Nanobody design against a DUF6438 domain-containing protein

The target was a DUF6438 domain-containing protein from Halanaerobium saccharolyticum: MFKKISLERTACYGHCPIYKLDIFADGKVNYFGELFVRIEGFKSWQLSAESIEKLNEVIYKYDYFNIKEQMVTMMSSDSPSCITEIKMDDGRERKIKNDYGCNQWPLKLKAFENRIDKIVNSEQYVNEDE

The starting nanobody, numbered sequentially along the chain, was: QVQLQESGGGLVQPGGSLRLSCAASGSDFIVLSEGWYRQTPGNQRELVATILSSGRIYYADSLKGRFTISRENAENTVYLQMNSLKPEDTAIYYCKYVIEFTDTIRETYWGQGTQVTVSS

Predicted complex (target, then binder):
Amino acid sequence: MFKKISLERTACYGHCPIYKLDIFADGKVNYFGELFVRIEGFKSWQLSAESIEKLNEVIYKYDYFNIKEQMVTMMSSDSPSCITEIKMDDGRERKIKNDYGCNQWPLKLKAFENRIDKIVNSEQYVNEDE
Amino acid sequence: QVQLQESGGGLVQPGGSLRLSCAASGSDFIVLSEGWYRQTPGNQRELVATILSSGRIYYADSLKGRFTISRENAENTVYLQMNSLKPEDTAIYYCKYVIEFTDTIRETYWGQGTQVTVSS
Repeated sequence: MFKKISLERTACYGHCPIYKLDIFADGKVNYFGELFVRIEGFKSWQLSAESIEKLNEVIYKYDYFNIKEQMVTMMSSDSPSCITEIKMDDGRERKIKNDYGCNQWPLKLKAFENRIDKIVNSEQYVNEDE
Repeated sequence: QVQLQESGGGLVQPGGSLRLSCAASGSDFIVLSEGWYRQTPGNQRELVATILSSGRIYYADSLKGRFTISRENAENTVYLQMNSLKPEDTAIYYCKYVIEFTDTIRETYWGQGTQVTVSS
């Protein structure tokens, strides 16, 4: 079971959303929108028990703690990064900076990161209303 | 706690210049970004310029290089140099600081607002 999940999306040359999520074991989500998001500043909300369970499921499904680096064969300086940090109640901790301009990490890591945003619905504050 | 003090606004003729400043005071914080926004009556507050802790700068496209953001690290002060001012630049200008405290807590602070009026 996770104790804390942090996800941060960083600057790029364009107008990439810059924000941070902190997700706690009790389902509290803290959002901070820095720039190029619909809602700047702090927001907090509560996840359902179902969403908390889904977060634990995707940590195992994507094997986050065992994802291996790949040989870097390309690099770009104009792409954002996604930084994840996950602390488990069994004492495991891992932090990964996934630079989207680089092929250091497999594509499943990006899929995992996008699943976090979807499960917690950060889109409500990051993206424009539809 | 962080307090912001803005200054430098006022009335200026078209084609004139103004320099806005915004100083942050307080203890035990790190500045993640500083920026300027402006607001006209009946409209939402809009980004003018932002400078990140990395030094990366963003400007609103509509400024066409007339405004320059800068900062002075020793005094936690951000500046907006506004040149070739037009009546359309008439607005209340707000500085914004994004601050990080201990335990990675982040907060946004806004200045009180500074009126800039460009009129012949």

All structures and binding outcomes here were computed, not measured.

The first variant changed the binder's serine 33 to isoleucine in CDR1 and tyrosine 58 to glutamine in CDR2. Ser33 had hydrogen-bonded to target Glu34, while Tyr58 had bonded to the Cys12 backbone and rested against Leu35 and Phe36. Predicted binding was greatly reduced, and the binder could not be placed reliably. Losing a hydroxyl and an aromatic ring probably removed useful anchors, though their separate effects were unknown.

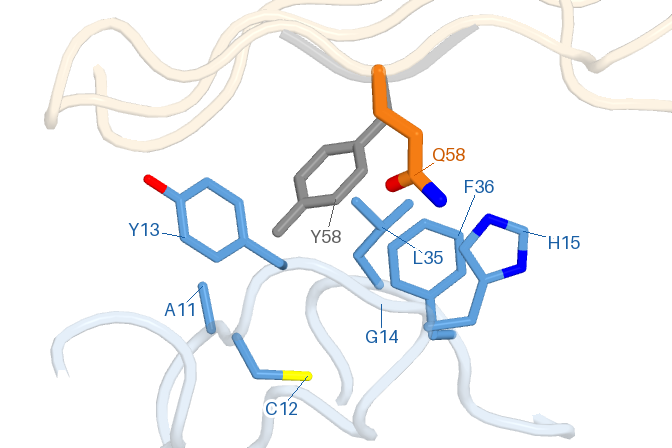
Tyrosine 58 to glutamine, overlaid on the earlier pose near target Cys12, Leu35 and Phe36, with the old side chain gray, the new one orange and target residues blue. The close-ups each come from a single predicted structure, whose polar contacts are dashed; only those that persist from model to model count as bonds in the text.

In CDR3, valine 98, which lay against target Phe32 and Glu34, was mutated to asparagine. Predicted affinity increased sharply, and this became the working design. Asn98 kept the Phe32 contact, the binder's Asp103 gained a backbone hydrogen bond to target Lys20, and Thr104 met target Asp22 and Phe24. Binder Arg56 lost target Tyr13, and Lys96 lost its bond to the Glu34 backbone. The small amide may have let CDR3 settle better across the target's strands.

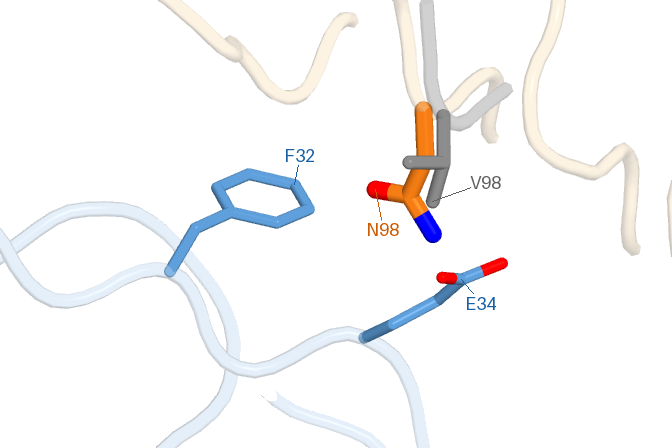
Valine 98 to asparagine, with target Phe32 and Glu34.

Leucine 32 to glutamine altered a CDR1 residue that only grazed target Phe32 and Glu34. The predicted effect was negative. Gln32 made firmer contact with Phe32, but a polar group may have been a poor substitute for leucine beside that ring.

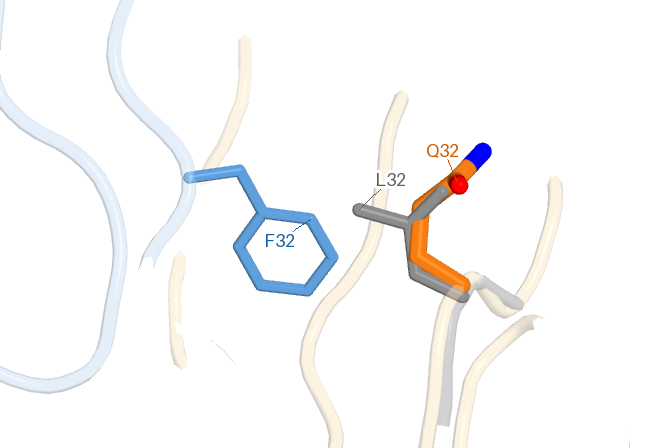
Leucine 32 to glutamine beside target Phe32, with the old binder overlaid on the new pose.

Next, lysine 96 to tyrosine replaced the CDR3 residue that formed a salt bridge with target Glu40. Predicted binding was much weaker, with no dependable model of the complex. A bulky, neutral ring could not supply the charge pairing, which was probably important.

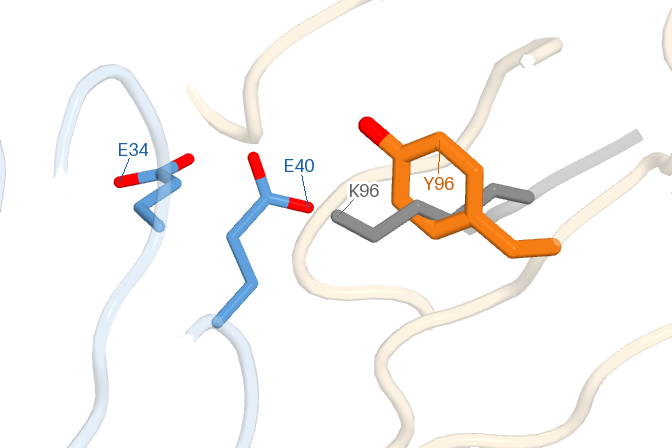
Lysine 96 to tyrosine, with target Glu34 and Glu40.

Another variant combined asparagine 98 to valine with threonine 104 to aspartate, both in CDR3. Asn98 had touched target Phe32, and Thr104 had lain against Lys4, Asp22 and Phe24. The pair was far inferior by the score and gave no trustworthy pose. Restoring valine presumably undid the earlier gain, and Asp104 may have been repelled by target Asp22, but its effect was not isolated.

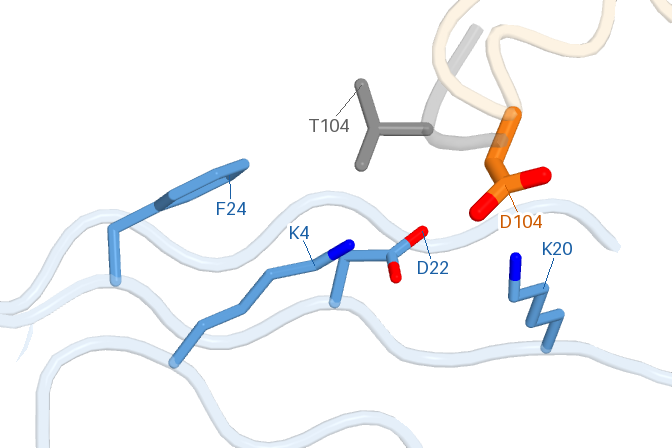
Threonine 104 to aspartate, overlaid on the earlier pose near target Lys4, Lys20, Asp22 and Phe24.

The binder's asparagine 98, in contact with target Phe32, was then mutated to aspartate. Predicted affinity decreased steeply. The pose shifted, bringing Asp98 and binder Leu32 against target Phe32 and Phe42, and Leu52 against Glu34. The hydrogen bonds from binder Ser33 and Asp103 disappeared, as did Thr104's contact with target Asp22. Since the two side chains are similar in shape, negative charge near target Glu34 was the likely problem.

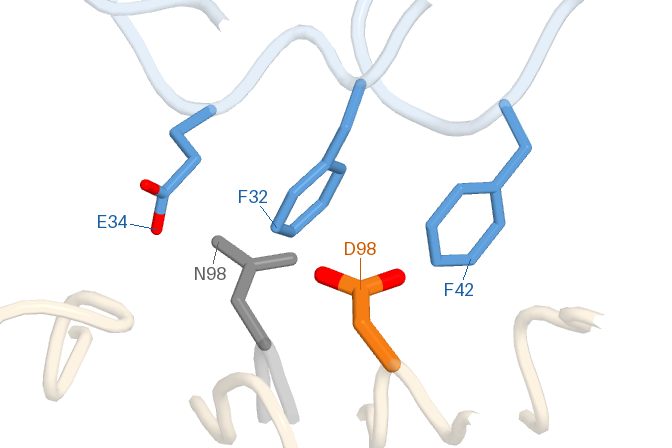
Asparagine 98 to aspartate, with target Phe32, Glu34 and Phe42.

Asparagine 98 to leucine put a hydrocarbon side chain at the same contact with target Phe32. The predicted effect was strongly negative, and the binder's placement became uncertain. Together with valine and aspartate, this suggested a preference for a polar but uncharged group.

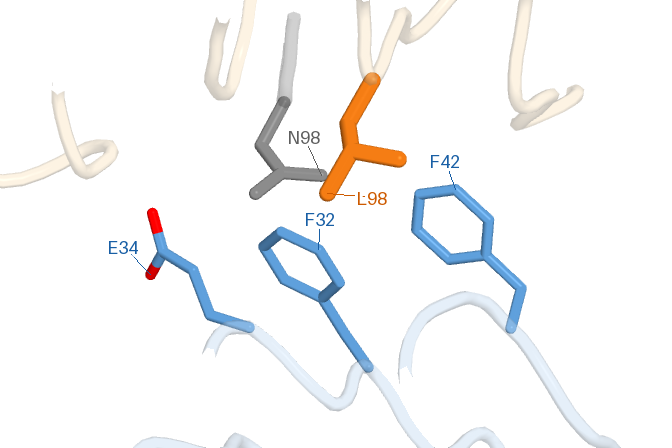
Asparagine 98 to leucine, with target Phe32, Glu34 and Phe42.

Isoleucine 105 to tyrosine and threonine 108 to leucine were made together in CDR3. Ile105 had no consistent target contact, and Thr108 only brushed Phe32 and Gly41. Predicted binding was improved, and both mutations entered the working design. Tyr105 reached target Phe42, Leu108 sat against Phe32, Glu40 and Gly41, and binder Lys96 and Asn98 both bonded to the target's Glu34 backbone. Asp103 lost its bond to target Lys20, and Thr104 left Asp22 and Phe24. Better coverage of the aromatic patch plausibly outweighed those losses, although neither mutation could be credited alone.

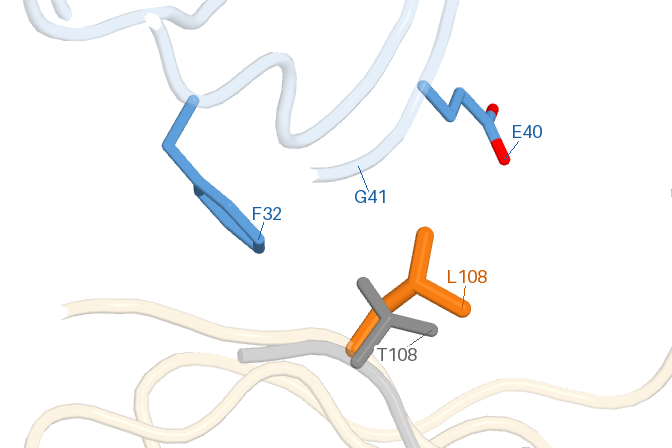
Threonine 108 to leucine, with target Phe32, Glu40 and Gly41.

The binder's own glutamate 34, a CDR1 residue with no lasting target contact, was mutated to methionine. Predicted binding was essentially unchanged, and the mutation was not kept. Met34 also stayed clear of the target, which probably explained why the charge mattered little.

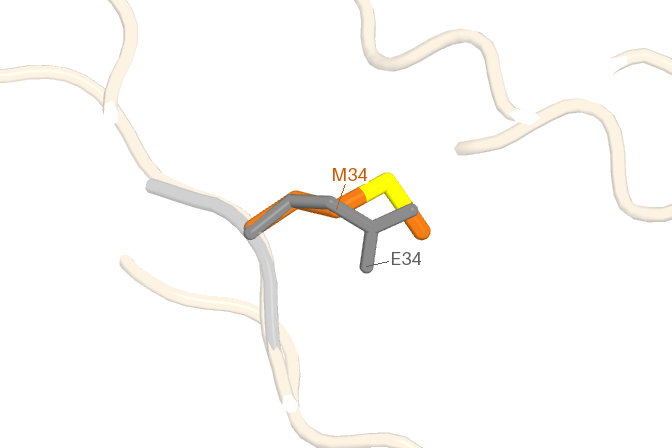
Binder glutamate 34 to methionine, with no target residue close enough to draw.

Aspartate 28 to threonine changed another CDR1 residue that lacked a stable contact. Predicted binding was stronger, and the variant became the working design. Thr28 remained away from the target, but binder Arg56 gained a salt bridge with target Asp78, and Asp103 paired with Lys4 and regained its backbone bond to Lys20. Any influence was presumably indirect, through loop shape or overall charge; the contacts did not reveal how.

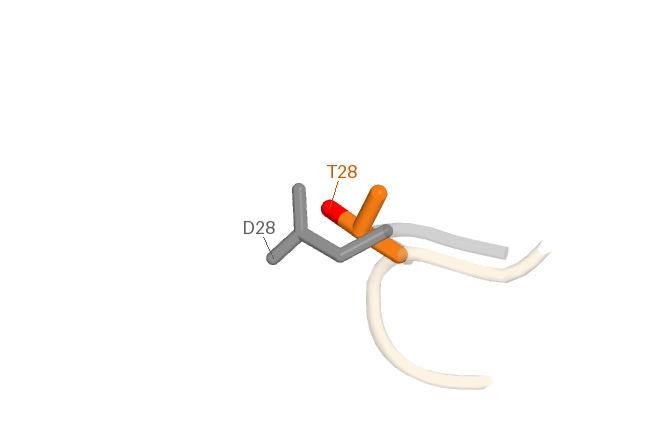
Aspartate 28 to threonine, with no target residue close enough to draw.

Leucine 32 to valine shortened the binder side chain that skimmed target Phe32 and Glu34. Predicted affinity decreased greatly. Val32 retained only a faint contact with Glu34, while in CDR2 Thr50 and Tyr58 lost target Leu35 and Arg56 lost its salt bridge. Taken with the glutamine result, this suggested that leucine's shape and nonpolar character helped position the neighboring loops.

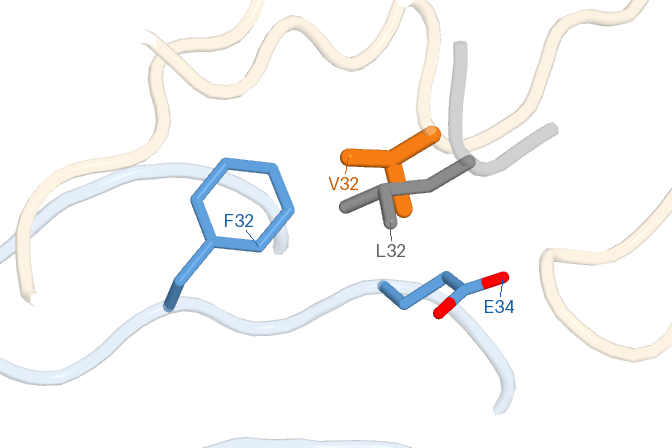
Leucine 32 to valine, with target Phe32 and Glu34.

Arginine 106 to methionine removed a CDR3 charge that paired with target Glu8 but also lay near the positive Lys20; the side chain touched Lys20 and Phe32. This variant was inferior by the score. Met106 kept only Phe32, and binder Thr104 lost target Lys4. The salt bridge apparently outweighed any repulsion from Lys20.

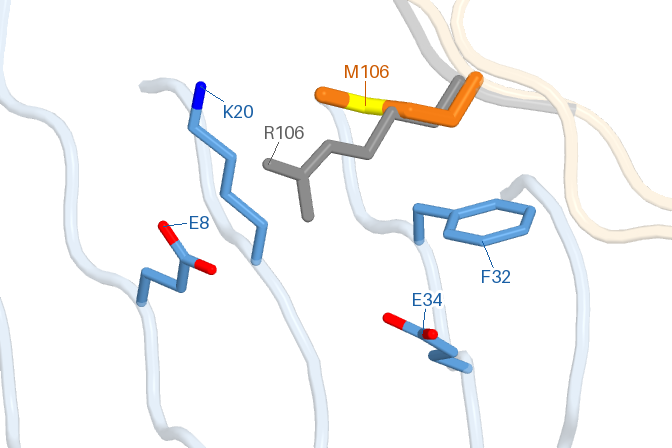
Arginine 106 to methionine, with target Glu8, Lys20, Phe32 and Glu34.

In CDR2, leucine 52 was mutated to arginine, having made only light contact with target Ala11, Ile18, Glu34 and Leu35. Predicted binding was reduced. Arg52 formed a salt bridge with Glu34 and pressed against Ala11 and Ile18, but binder Tyr58 exchanged its Cys12 bond and Leu35 contact for interactions with His15. Disturbing that tyrosine may have cost more than the new charge pair returned.

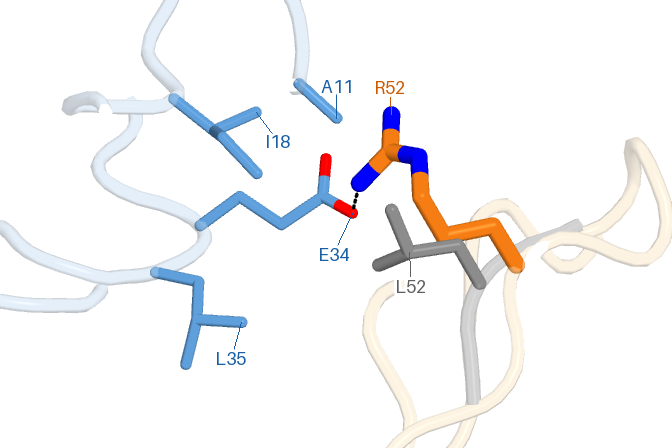
Leucine 52 to arginine, with target Ala11, Ile18, Glu34 and Leu35.

Asparagine 98 to phenylalanine replaced the binder residue that now touched target Phe32 and Glu34 and bonded to the latter's backbone. The predicted effect was negative. The ring lay along Phe32, Gly33 and Glu34 without that hydrogen bond, while binder Asp103 lost its salt bridge and Thr104 lost target Lys4 and Asp22. Added surface apparently could not make up for the amide.

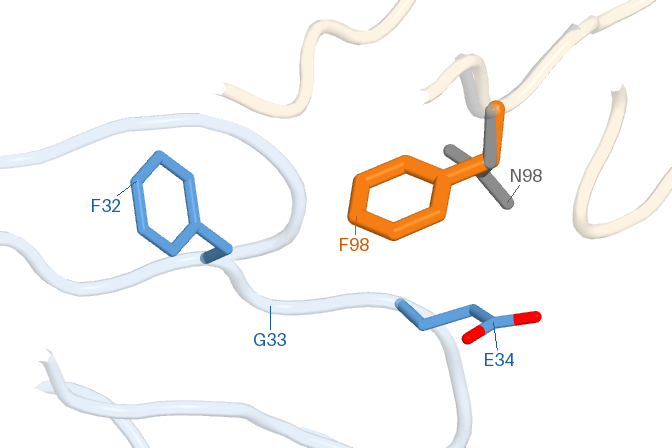
Asparagine 98 to phenylalanine, with target Phe32, Gly33 and Glu34.

Leucine 108 to proline altered the CDR3 residue resting against target Phe32, Glu40 and Gly41. Predicted binding was far weaker. Pro108 reached only Gly41, binder Lys96 lost its bond to the target's Glu34 backbone, Asn98 drew back from Glu34, and Thr104 lost Lys4. Proline probably both uncovered Phe32 and distorted the loop.

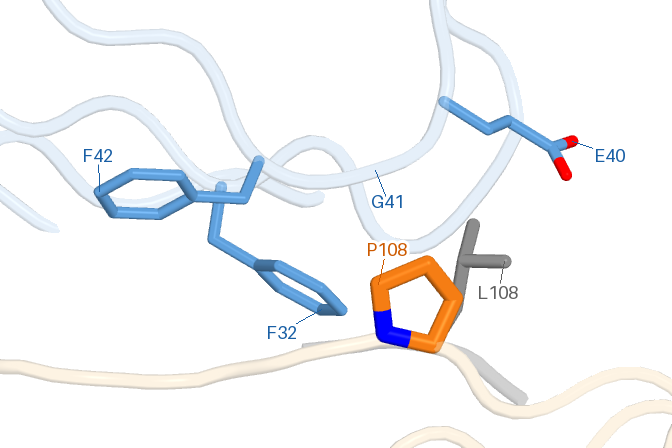
Leucine 108 to proline, with target Phe32, Glu40, Gly41 and Phe42.

The best design overall carried aspartate 28 to threonine, valine 98 to asparagine, isoleucine 105 to tyrosine and threonine 108 to leucine. Its predicted binding was much stronger than that of the starting nanobody, and its interface was modelled with confidence.

Its sequence was: QVQLQESGGGLVQPGGSLRLSCAASGSTFIVLSEGWYRQTPGNQRELVATILSSGRIYYADSLKGRFTISRENAENTVYLQMNSLKPEDTAIYYCKYNIEFTDTYRELYWGQGTQVTVSS

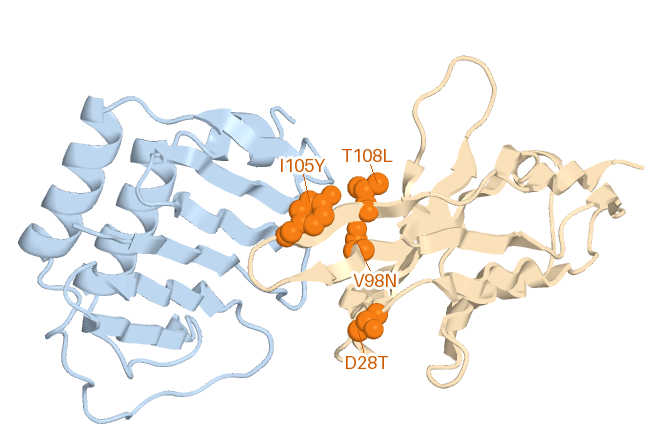
The final complex, with the target pale blue, the binder pale orange and the mutated side chains shown as orange spheres.

The predictions favored a binder whose CDR3 covered target Phe32 and Phe42 and satisfied the surrounding polar groups. That meant a small neutral amide at binder position 98 for the Glu34 backbone, positive side chains at 96 and 106 for Glu40 and Glu8, and, as a pair, an aromatic residue at 105 and leucine at 108. Leucine was preferred at 32 and 52, and threonine over aspartate at 28. Other modelled contacts, not tested individually, joined binder Ser33 to target Glu34, Tyr37 to Glu40, Thr50 to Leu35, Arg56 and Tyr58 to the Cys12 backbone, and Asp103 and Thr104 to the strands around Lys4 and Asp22. The predictions disfavored acidic or hydrophobic residues at 98, proline at 108, removal of the charges at 96 or 106, and new contacts gained by displacing established ones.